# An antibody Fv against a peptidyl-prolyl cis-trans isomerase

The target is a peptidyl-prolyl cis-trans isomerase from a Candidatus Saccharibacteria bacterium.

Target sequence: MVQPVTELQVIDLVPGTGAEVKADSAFKAHYTGAFAVNGEIFGSTKNDEPLDFTFDSVLPGWQQGVPGTKVGGIRRLIIPASLAYGEAPEGYIPNAQSRPLGALVFDVEVISIN

Starting Fv, with each chain numbered sequentially: VH: EVKLLESGPGLVQPSQTLSLTCTVSGFSVKKYTVSWVRQPPGKGLEWIAAIDSKGDKLYNSALKSRLSINRDTSKSQVFLKMNSLQTEDTAIYFCTRDTVFGQPYYWGPGTMVTVSS VL: DIQMTQSPPSLSASLGDKVTITCQASQDIGLILAWYQQKPGKAPRQLIRYAKWLGLGTPSRFSGSGSGRDFSFSISNVASEDIASYYCLQSGKGYTFGAGTKLEIK

In silico complex, binder last:
Amino acid sequence: MVQPVTELQVIDLVPGTGAEVKADSAFKAHYTGAFAVNGEIFGSTKNDEPLDFTFDSVLPGWQQGVPGTKVGGIRRLIIPASLAYGEAPEGYIPNAQSRPLGALVFDVEVISIN
Amino acid sequence: EVKLLESGPGLVQPSQTLSLTCTVSGFSVKKYTVSWVRQPPGKGLEWIAAIDSKGDKLYNSALKSRLSINRDTSKSQVFLKMNSLQTEDTAIYFCTRDTVFGQPYYWGPGTMVTVSS
Amino acid sequence: DIQMTQSPPSLSASLGDKVTITCQASQDIGLILAWYQQKPGKAPRQLIRYAKWLGLGTPSRFSGSGSGRDFSFSISNVASEDIASYYCLQSGKGYTFGAGTKLEIK
Repeated sequence: MVQPVTELQVIDLVPGTGAEVKADSAFKAHYTGAFAVNGEIFGSTKNDEPLDFTFDSVLPGWQQGVPGTKVGGIRRLIIPASLAYGEAPEGYIPNAQSRPLGALVFDVEVISIN
Repeated sequence: EVKLLESGPGLVQPSQTLSLTCTVSGFSVKKYTVSWVRQPPGKGLEWIAAIDSKGDKLYNSALKSRLSINRDTSKSQVFLKMNSLQTEDTAIYFCTRDTVFGQPYYWGPGTMVTVSS
Repeated sequence: DIQMTQSPPSLSASLGDKVTITCQASQDIGLILAWYQQKPGKAPRQLIRYAKWLGLGTPSRFSGSGSGRDFSFSISNVASEDIASYYCLQSGKGYTFGAGTKLEIK
């Protein structure tokens, strides 16, 4: 039973040793995203190339939670729905084929700062 | 730098097939959703089709029977075909790329297509 | 398909006014709505993502609000450079633009 996610939580799973991502950085990262309610993965770069990001192109939870991550680090973001795609309506069944509603968890591995 | 550039025939006749190409640079077409959006003169924007990072295709349901979207990842190109053209298909056609988390953000300058006999 | 009802289709405003444009979705789309500005002869530019989050370089006099099915976009202190057409776009399930709102300055 997952407790409600009401605030962004930021957890460094692996501290990085390289340069620090700033709020105005462009960066390259791997991610795995999952529904907080059940841990089902809705998106991942696992077995793929990392992607390029800027903070004007990410979810608000990333904009608030990724700055401060160092290259080589892995940061877990536990993101409330209000900082993601919005609340899951009653009876919502999470699936990987639509935009993931509700609270989300991302693991973000910063590969490089551009 | 992310760039998208549309190219197409300019003038086509009714009943013919439109073929458009979006040539991109600064990103891999296999990593991002690319859409086609059109705008008839003096009218609003109409989304037509997309191809996502997995190669899955989505079409505007009103136009779906006439549309085909494809890509060539090695050439950094996305293609749109539209069959059975009518004069109402006259529009500027844009290609656009989504952000990773899913809204159109980067746009080409558009290419004008006129369907006229 | 999700329908987007945008209103009004046109607005006429004086410099310094506040104007508000609305979009209503036929189904719940959470926060997955963006607002675009299009000046004549140009490609659209995203001003707001996820209902209320201003893009880089979007002036703070622009704002957005709403969730679920009902969304608003406002320009406070309208300036002459705001002459444009404005569109909402839902991308929660497929993609649907609103019909657009043309803003004129008097």

The structures and binding effects described here may be plausible, but all are computed and none is measured.

## The heavy-chain edge and light CDR-L2

Mutant 1 combines heavy K31->H and heavy Y105->L. Heavy K31 forms a salt bridge with target D48 and rests against target L51, while heavy Y105 hydrogen-bonds to target D56. After these mutations, predicted affinity is higher, and this mutant becomes the template, the best design so far on which later mutants are built.

Heavy H31 lies against target E49 and L51, heavy L105 meets target S57, and light R49 gains a hydrogen bond to the target D56 backbone. Exposed polar pairs compete with water, so trading them for close packing may pay, though neither mutation can be credited alone.

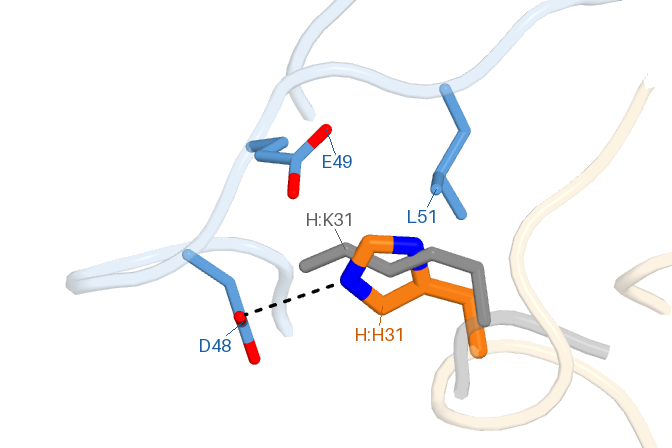
Heavy K31->H near target D48, E49 and L51, with the old side chain gray, the new one orange and target residues blue. These views use one predicted model apiece and draw its polar contacts as dashes; the discussion ignores those that don't recur across predictions.

Mutant 2 pairs heavy K54->D with light W53->F. Heavy K54 only grazes target A96, and light W53 sits against target P60 and L83. The pair leaves the predicted hold on the target about as it was, so the template stays.

Heavy D54 has no lasting contact, light F53 keeps the tryptophan's partners, and light R49 loses its new backbone bond. A single ring seems enough for this nonpolar patch.

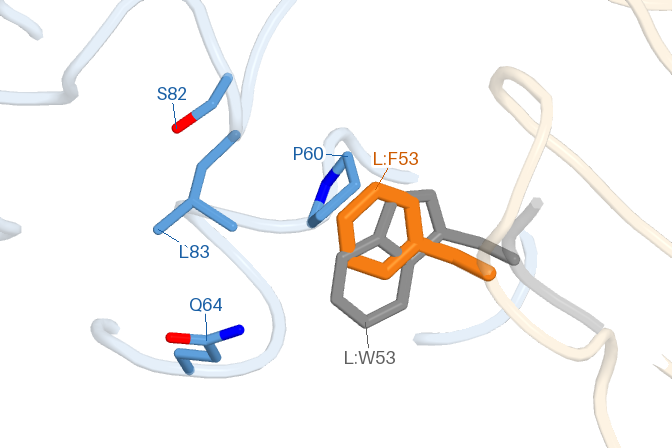
Light W53->F beside target P60, Q64, S82 and L83.

## The contacts around target Y85

Mutant 3 carries heavy G102->S and light L31->F. Heavy G102 brushes target Y85 and R99. Light L31 nestles against target S82, Y85 and G86, with a backbone-to-backbone hydrogen bond to that tyrosine. Predicted affinity is greatly diminished, and both mutations are dropped.

The complex cannot be modelled reliably, so new contacts are unknown. Serine may restrict a turn that needs glycine, or phenylalanine may crowd the target loop.

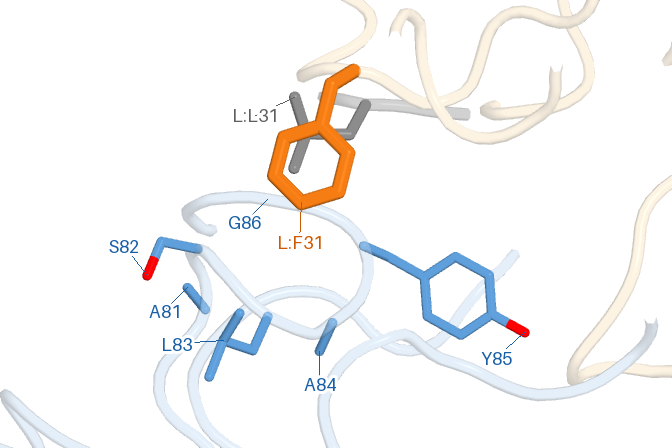
Light L31->F beside the target segment from A81 to G86.

Mutant 4 makes light L31->N and light R49->G. The leucine adjoins the target Y85 loop. The arginine, a framework residue, lies against target D56 and hydrogen-bonds to target Q63 and the backbone of target F55, D56 and V58. With these mutations in place, the binder is predicted to fall far short of the template.

No dependable binding arrangement emerges. Glycine cannot supply arginine's side-chain hydrogen bonds, and asparagine makes a nonpolar contact polar. Either could explain the loss.

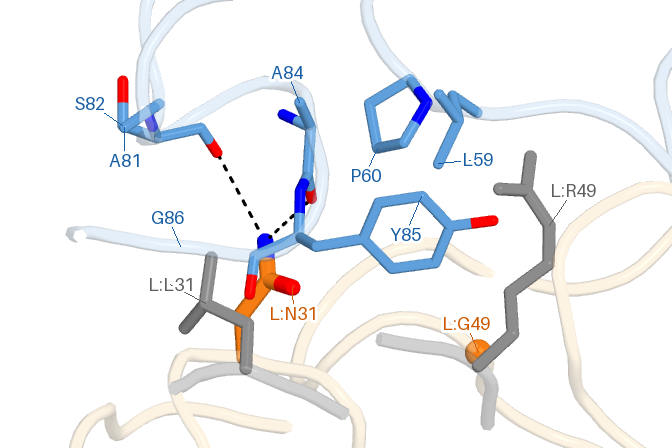
Light L31->N and R49->G with target L59, P60, A81, S82, A84, Y85 and G86.

## Heavy CDR-H3 and the hydrophobic pocket

Mutant 5 brings heavy K30->Y and heavy F101->S. Heavy K30 forms a salt bridge with target E49. Heavy F101 fills a pocket of target Y31, F53, V58, L59, W62 and F106, and its backbone hydrogen-bonds to target Y85. This pair worsens predicted binding sharply and is discarded.

Heavy S101 touches target Y85 and bonds through its backbone to target R99, while heavy Y30 merely skims target L51. Heavy H31 picks up target D52, but heavy V100 loses target Y31, L51 and F53. Emptying the pocket is a likely cause, although the salt bridge disappears too.

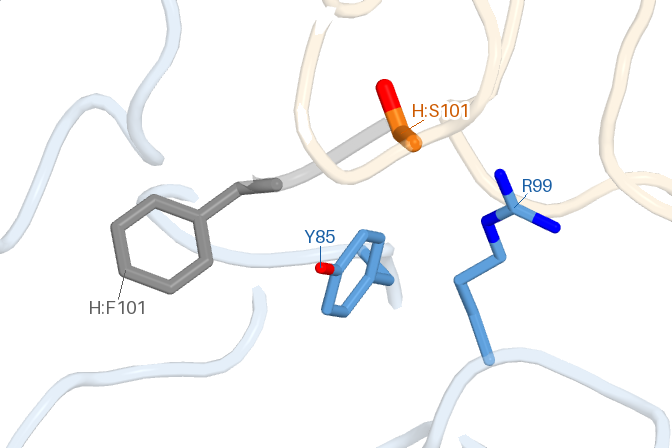
Heavy F101->S near target Y85 and R99, with the old binder laid onto the new pose.

Mutant 6 joins heavy F101->L, in that pocket, to light W53->F, beside target P60 and L83. In short, the prediction is much worse, and the template stands.

Heavy L101 keeps the backbone bond to target Y85 but loses the pocket contacts. Light F53 and R49 behave as in mutant 2, which shows no net penalty, so suspicion falls on the leucine. Hydrophobicity alone seems insufficient: this aromatic-lined pocket probably needs a flat ring's reach and shape.

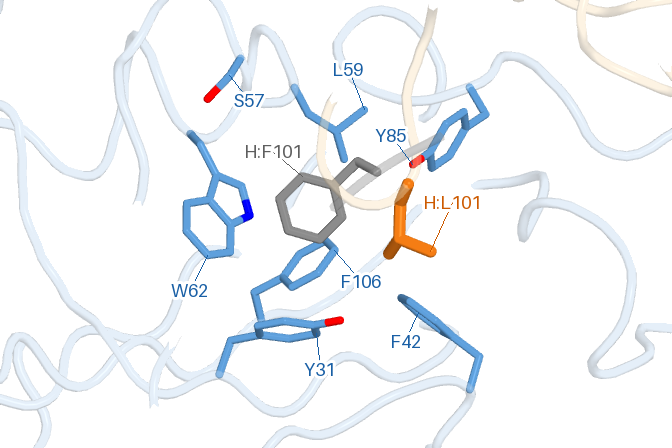
Heavy F101->L among target Y31, F42, S57, L59, W62, Y85 and F106.

## The rim near target D56, L51 and R99

Mutant 7 has heavy K54->L and light L56->R. The lysine is at the fringe of target A96, and the leucine leans on target D56. After these mutations, predicted affinity is essentially the same, and neither is kept.

Heavy L54 finds no stable partner. Light R56 retains the contact with target D56 and adds a salt bridge. At the rim, that attraction may only repay the cost of shedding water and ordering a flexible side chain.

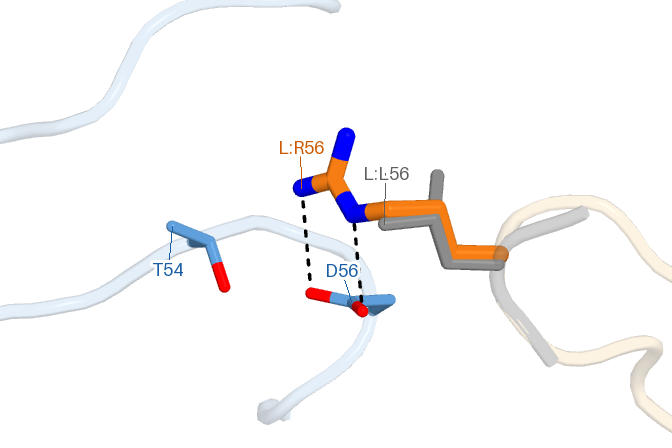
Light L56->R near target T54 and D56.

Mutant 8 combines heavy H31->M and light I32->Y. The histidine contacts target E49 and L51, and the isoleucine contacts target Y85 and R99. The pair leaves the modelled hold looser than the template's and is set aside.

Heavy M31 touches target L51 and D52. Light Y32 extends its contacts to target P100 and L101, hydrogen-bonding to the proline's backbone. Heavy F101 gains target F42, Y85 and R99, but heavy V100 loses target Y31, L51 and F53. The added contacts may come at the price of displacing CDR-H3.

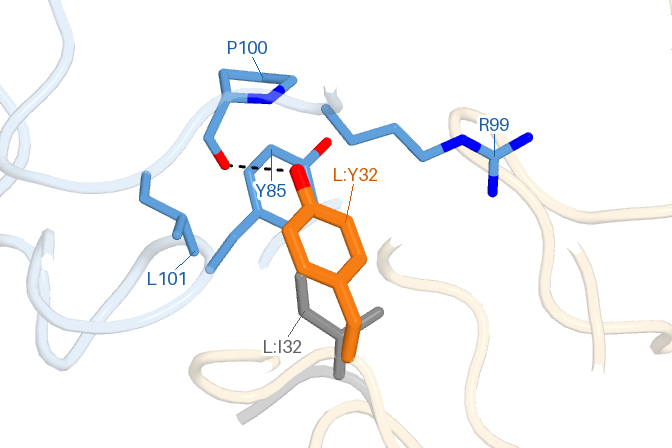
Light I32->Y with target Y85, R99, P100 and L101.

Mutant 9 makes heavy T99->D and light G92->F. The threonine rests on target S57, and the glycine has only slight contact with target S98 and R99. Predicted affinity is diminished, so the template is unchanged.

Heavy D99 still meets target S57. Light F92 lies against target S98 and L101 and forms a backbone bond with target R99. Heavy V100 gains a backbone bond to target S57 but loses target Y31 and L51, while heavy F101 loses target F53. Again, gains at the edge seem not to cover losses at the centre.

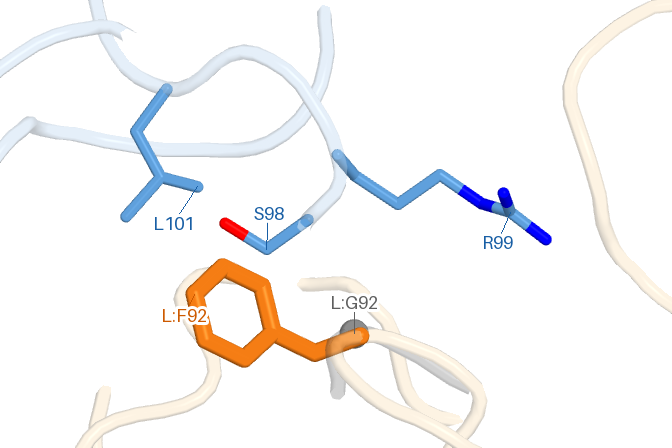
Light G92->F near target S98, R99 and L101.

Mutant 10 carries heavy H31->F, where the histidine touches target E49 and L51, and light G92->A, where the glycine skirts target S98 and R99. With both in place, the binder is expected to underperform the template, and neither goes forward.

Heavy F31 keeps the same partners, light A92 grazes target R99, and light S91 gains a backbone bond to that arginine. These contacts do not explain the decline.

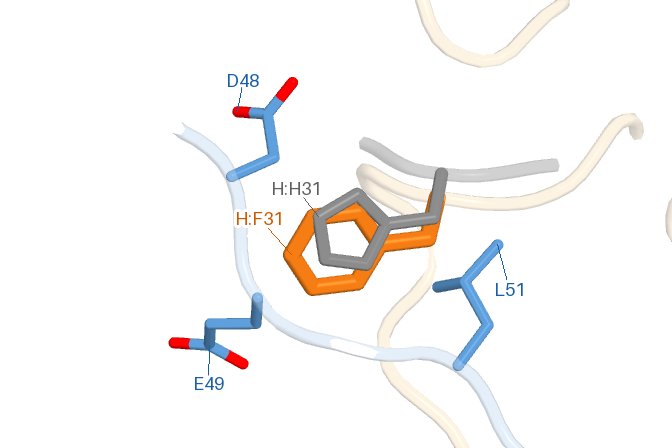
Heavy H31->F beside target D48, E49 and L51.

## The pocket and neighbouring light loops

Mutant 11 pairs heavy F101->R with light S91->L. The phenylalanine occupies the hydrophobic pocket, and the serine makes glancing contact with target R99. This combination greatly worsens predicted binding and is dropped.

The modelled placement is too uncertain to assign contacts. Burying a charge among nonpolar side chains is usually costly, though the bulkier light L91 could also contribute.

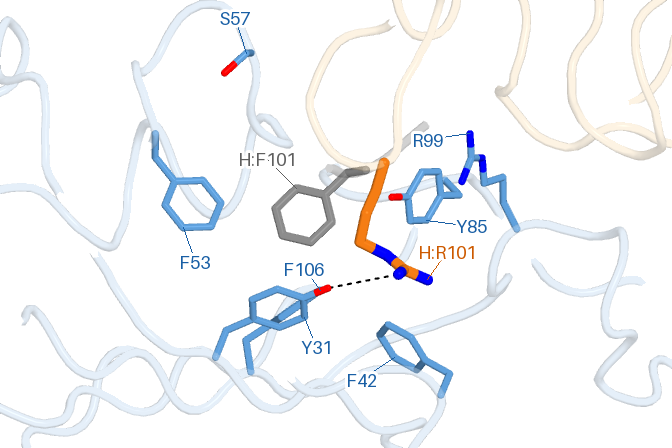
Heavy F101->R with target Y31, F42, F53, S57, Y85, R99 and F106.

Mutant 12 makes heavy F101->Y in the same pocket and light I29->L at a residue that just reaches target Y85. Summed up, the prediction is far worse, and the template remains.

Once more there is no trustworthy arrangement. Tyrosine preserves the ring, but its hydroxyl may lack room or a hydrogen-bond partner. An effect of light L29 on its loop's shape cannot be excluded.

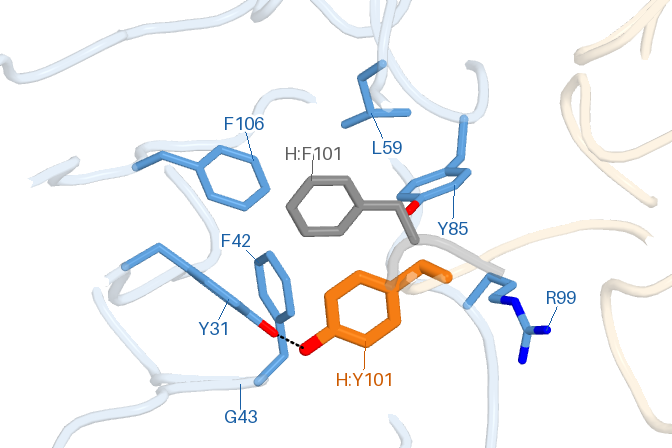
Heavy F101->Y with target Y31, F42, G43, L59, Y85, R99 and F106.

## The periphery, from target A96 to P89 and D56

Mutant 13 has heavy K54->R and light G92->S. The old residues lightly touch the target, the lysine at A96 and the glycine at S98 and R99. After these mutations, computed affinity is about the same, and the template is retained.

Both new side chains remain marginal, and heavy H31 adds a hydrogen bond to target E49. With aspartate, leucine and arginine all appearing in neutral mutants, heavy position 54 probably matters little.

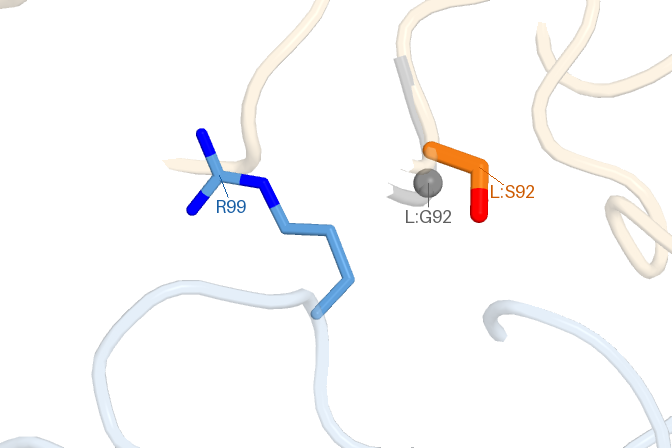
Light G92->S near target R99.

Mutant 14 combines light G30->Y and light W53->F. The glycine hardly reaches target Y85 and G86, and the tryptophan covers target P60 and L83. The pair leaves the predicted hold tighter, and this mutant becomes the template.

Light Y30 now lies against target P89 and L101. Light F53 keeps its partners, and light R49 gives up its bond to the target D56 backbone. Since light W53->F brings no evident gain in mutant 2, the tyrosine is the likelier contributor, covering fresh nonpolar surface while CDR-H3 keeps its contacts.

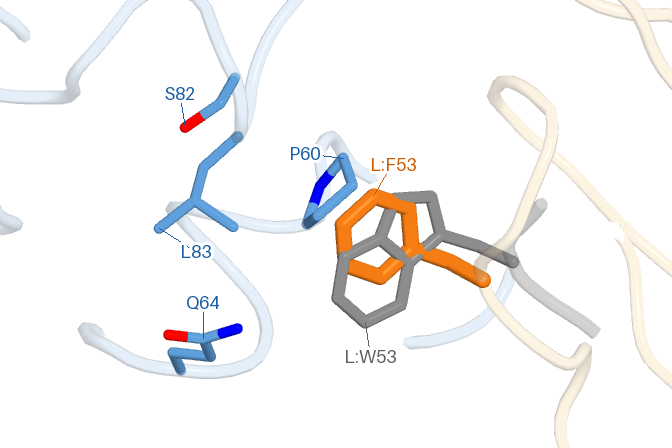
Light W53->F with target P60, Q64, S82 and L83.

Mutant 15 brings heavy S53->K and heavy P104->I, at positions with no persistent target contact. Predicted affinity is improved over the template, and both mutations are carried forward.

Neither new residue engages the target, so contacts offer no explanation. Replacing proline might let CDR-H3 settle differently, but that is conjecture.

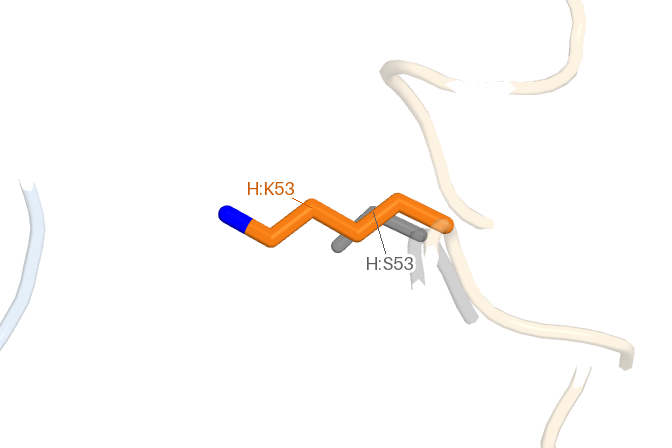
Heavy S53->K, with no target residue near enough to be drawn.

Mutant 16 makes heavy L105->F and light Y30->G. The leucine touches target D56 and S57, and the tyrosine touches target P89 and L101. With these in place, the binder is predicted to underperform the template, and both are rejected.

Heavy F105 keeps only target D56, and light G30 just brushes target Y85. The result fits a useful role for the tyrosine, although the heavy-chain mutation may share responsibility.

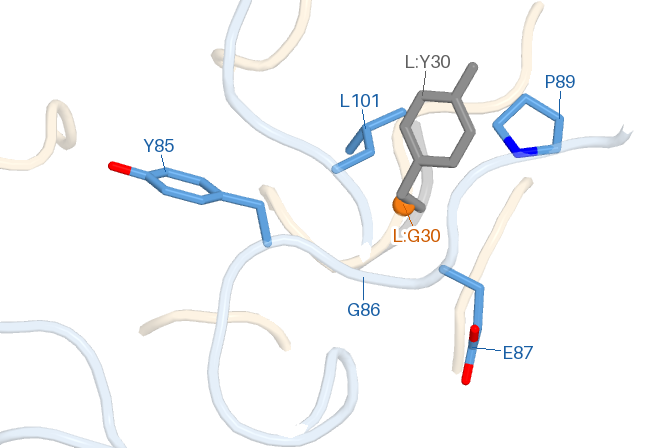
Light Y30->G near target Y85, G86, E87, P89 and L101.

## The whole interface

The best design is mutant 15, predicted to bind far better than the starting Fv, with a confidently modelled interface. It carries heavy K31->H, S53->K, P104->I and Y105->L, plus light G30->Y and W53->F.

Final sequence: VH: EVKLLESGPGLVQPSQTLSLTCTVSGFSVKHYTVSWVRQPPGKGLEWIAAIDKKGDKLYNSALKSRLSINRDTSKSQVFLKMNSLQTEDTAIYFCTRDTVFGQILYWGPGTMVTVSS VL: DIQMTQSPPSLSASLGDKVTITCQASQDIYLILAWYQQKPGKAPRQLIRYAKFLGLGTPSRFSGSGSGRDFSFSISNVASEDIASYYCLQSGKGYTFGAGTKLEIK

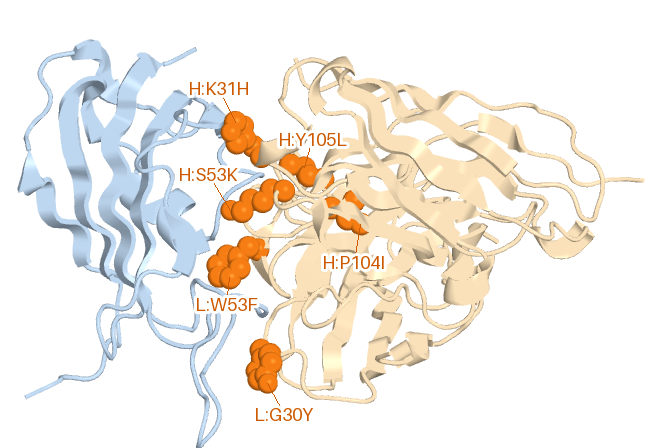
The final complex, with the target pale blue, the binder pale orange and side chains that differ from the start as orange spheres.

The predictions favor phenylalanine at heavy 101, filling the target's hydrophobic pocket, with heavy V100 seated against target Y31, L51 and F53. Every mutant with a smaller, charged or hydroxyl-bearing replacement at heavy 101 fares far worse. They also favor keeping heavy G102, light L31 along the target Y85 loop, and light R49 bonded to target Q63 and nearby backbone, though these are only changed in pairs. Light I32 and Y50 supply further packing around target Y85.

At the rim, the favored set is histidine at heavy 31 beside the acidic target D48 and E49, leucine at heavy 105, tyrosine at light 30 against target P89 and L101, and an aromatic ring at light 53 over target P60 and L83. An extra salt bridge to target D56 shows no predicted benefit. Bulky residues at light 32 or 92 are best avoided, since their added contacts accompany lost CDR-H3 packing and weaker predicted binding.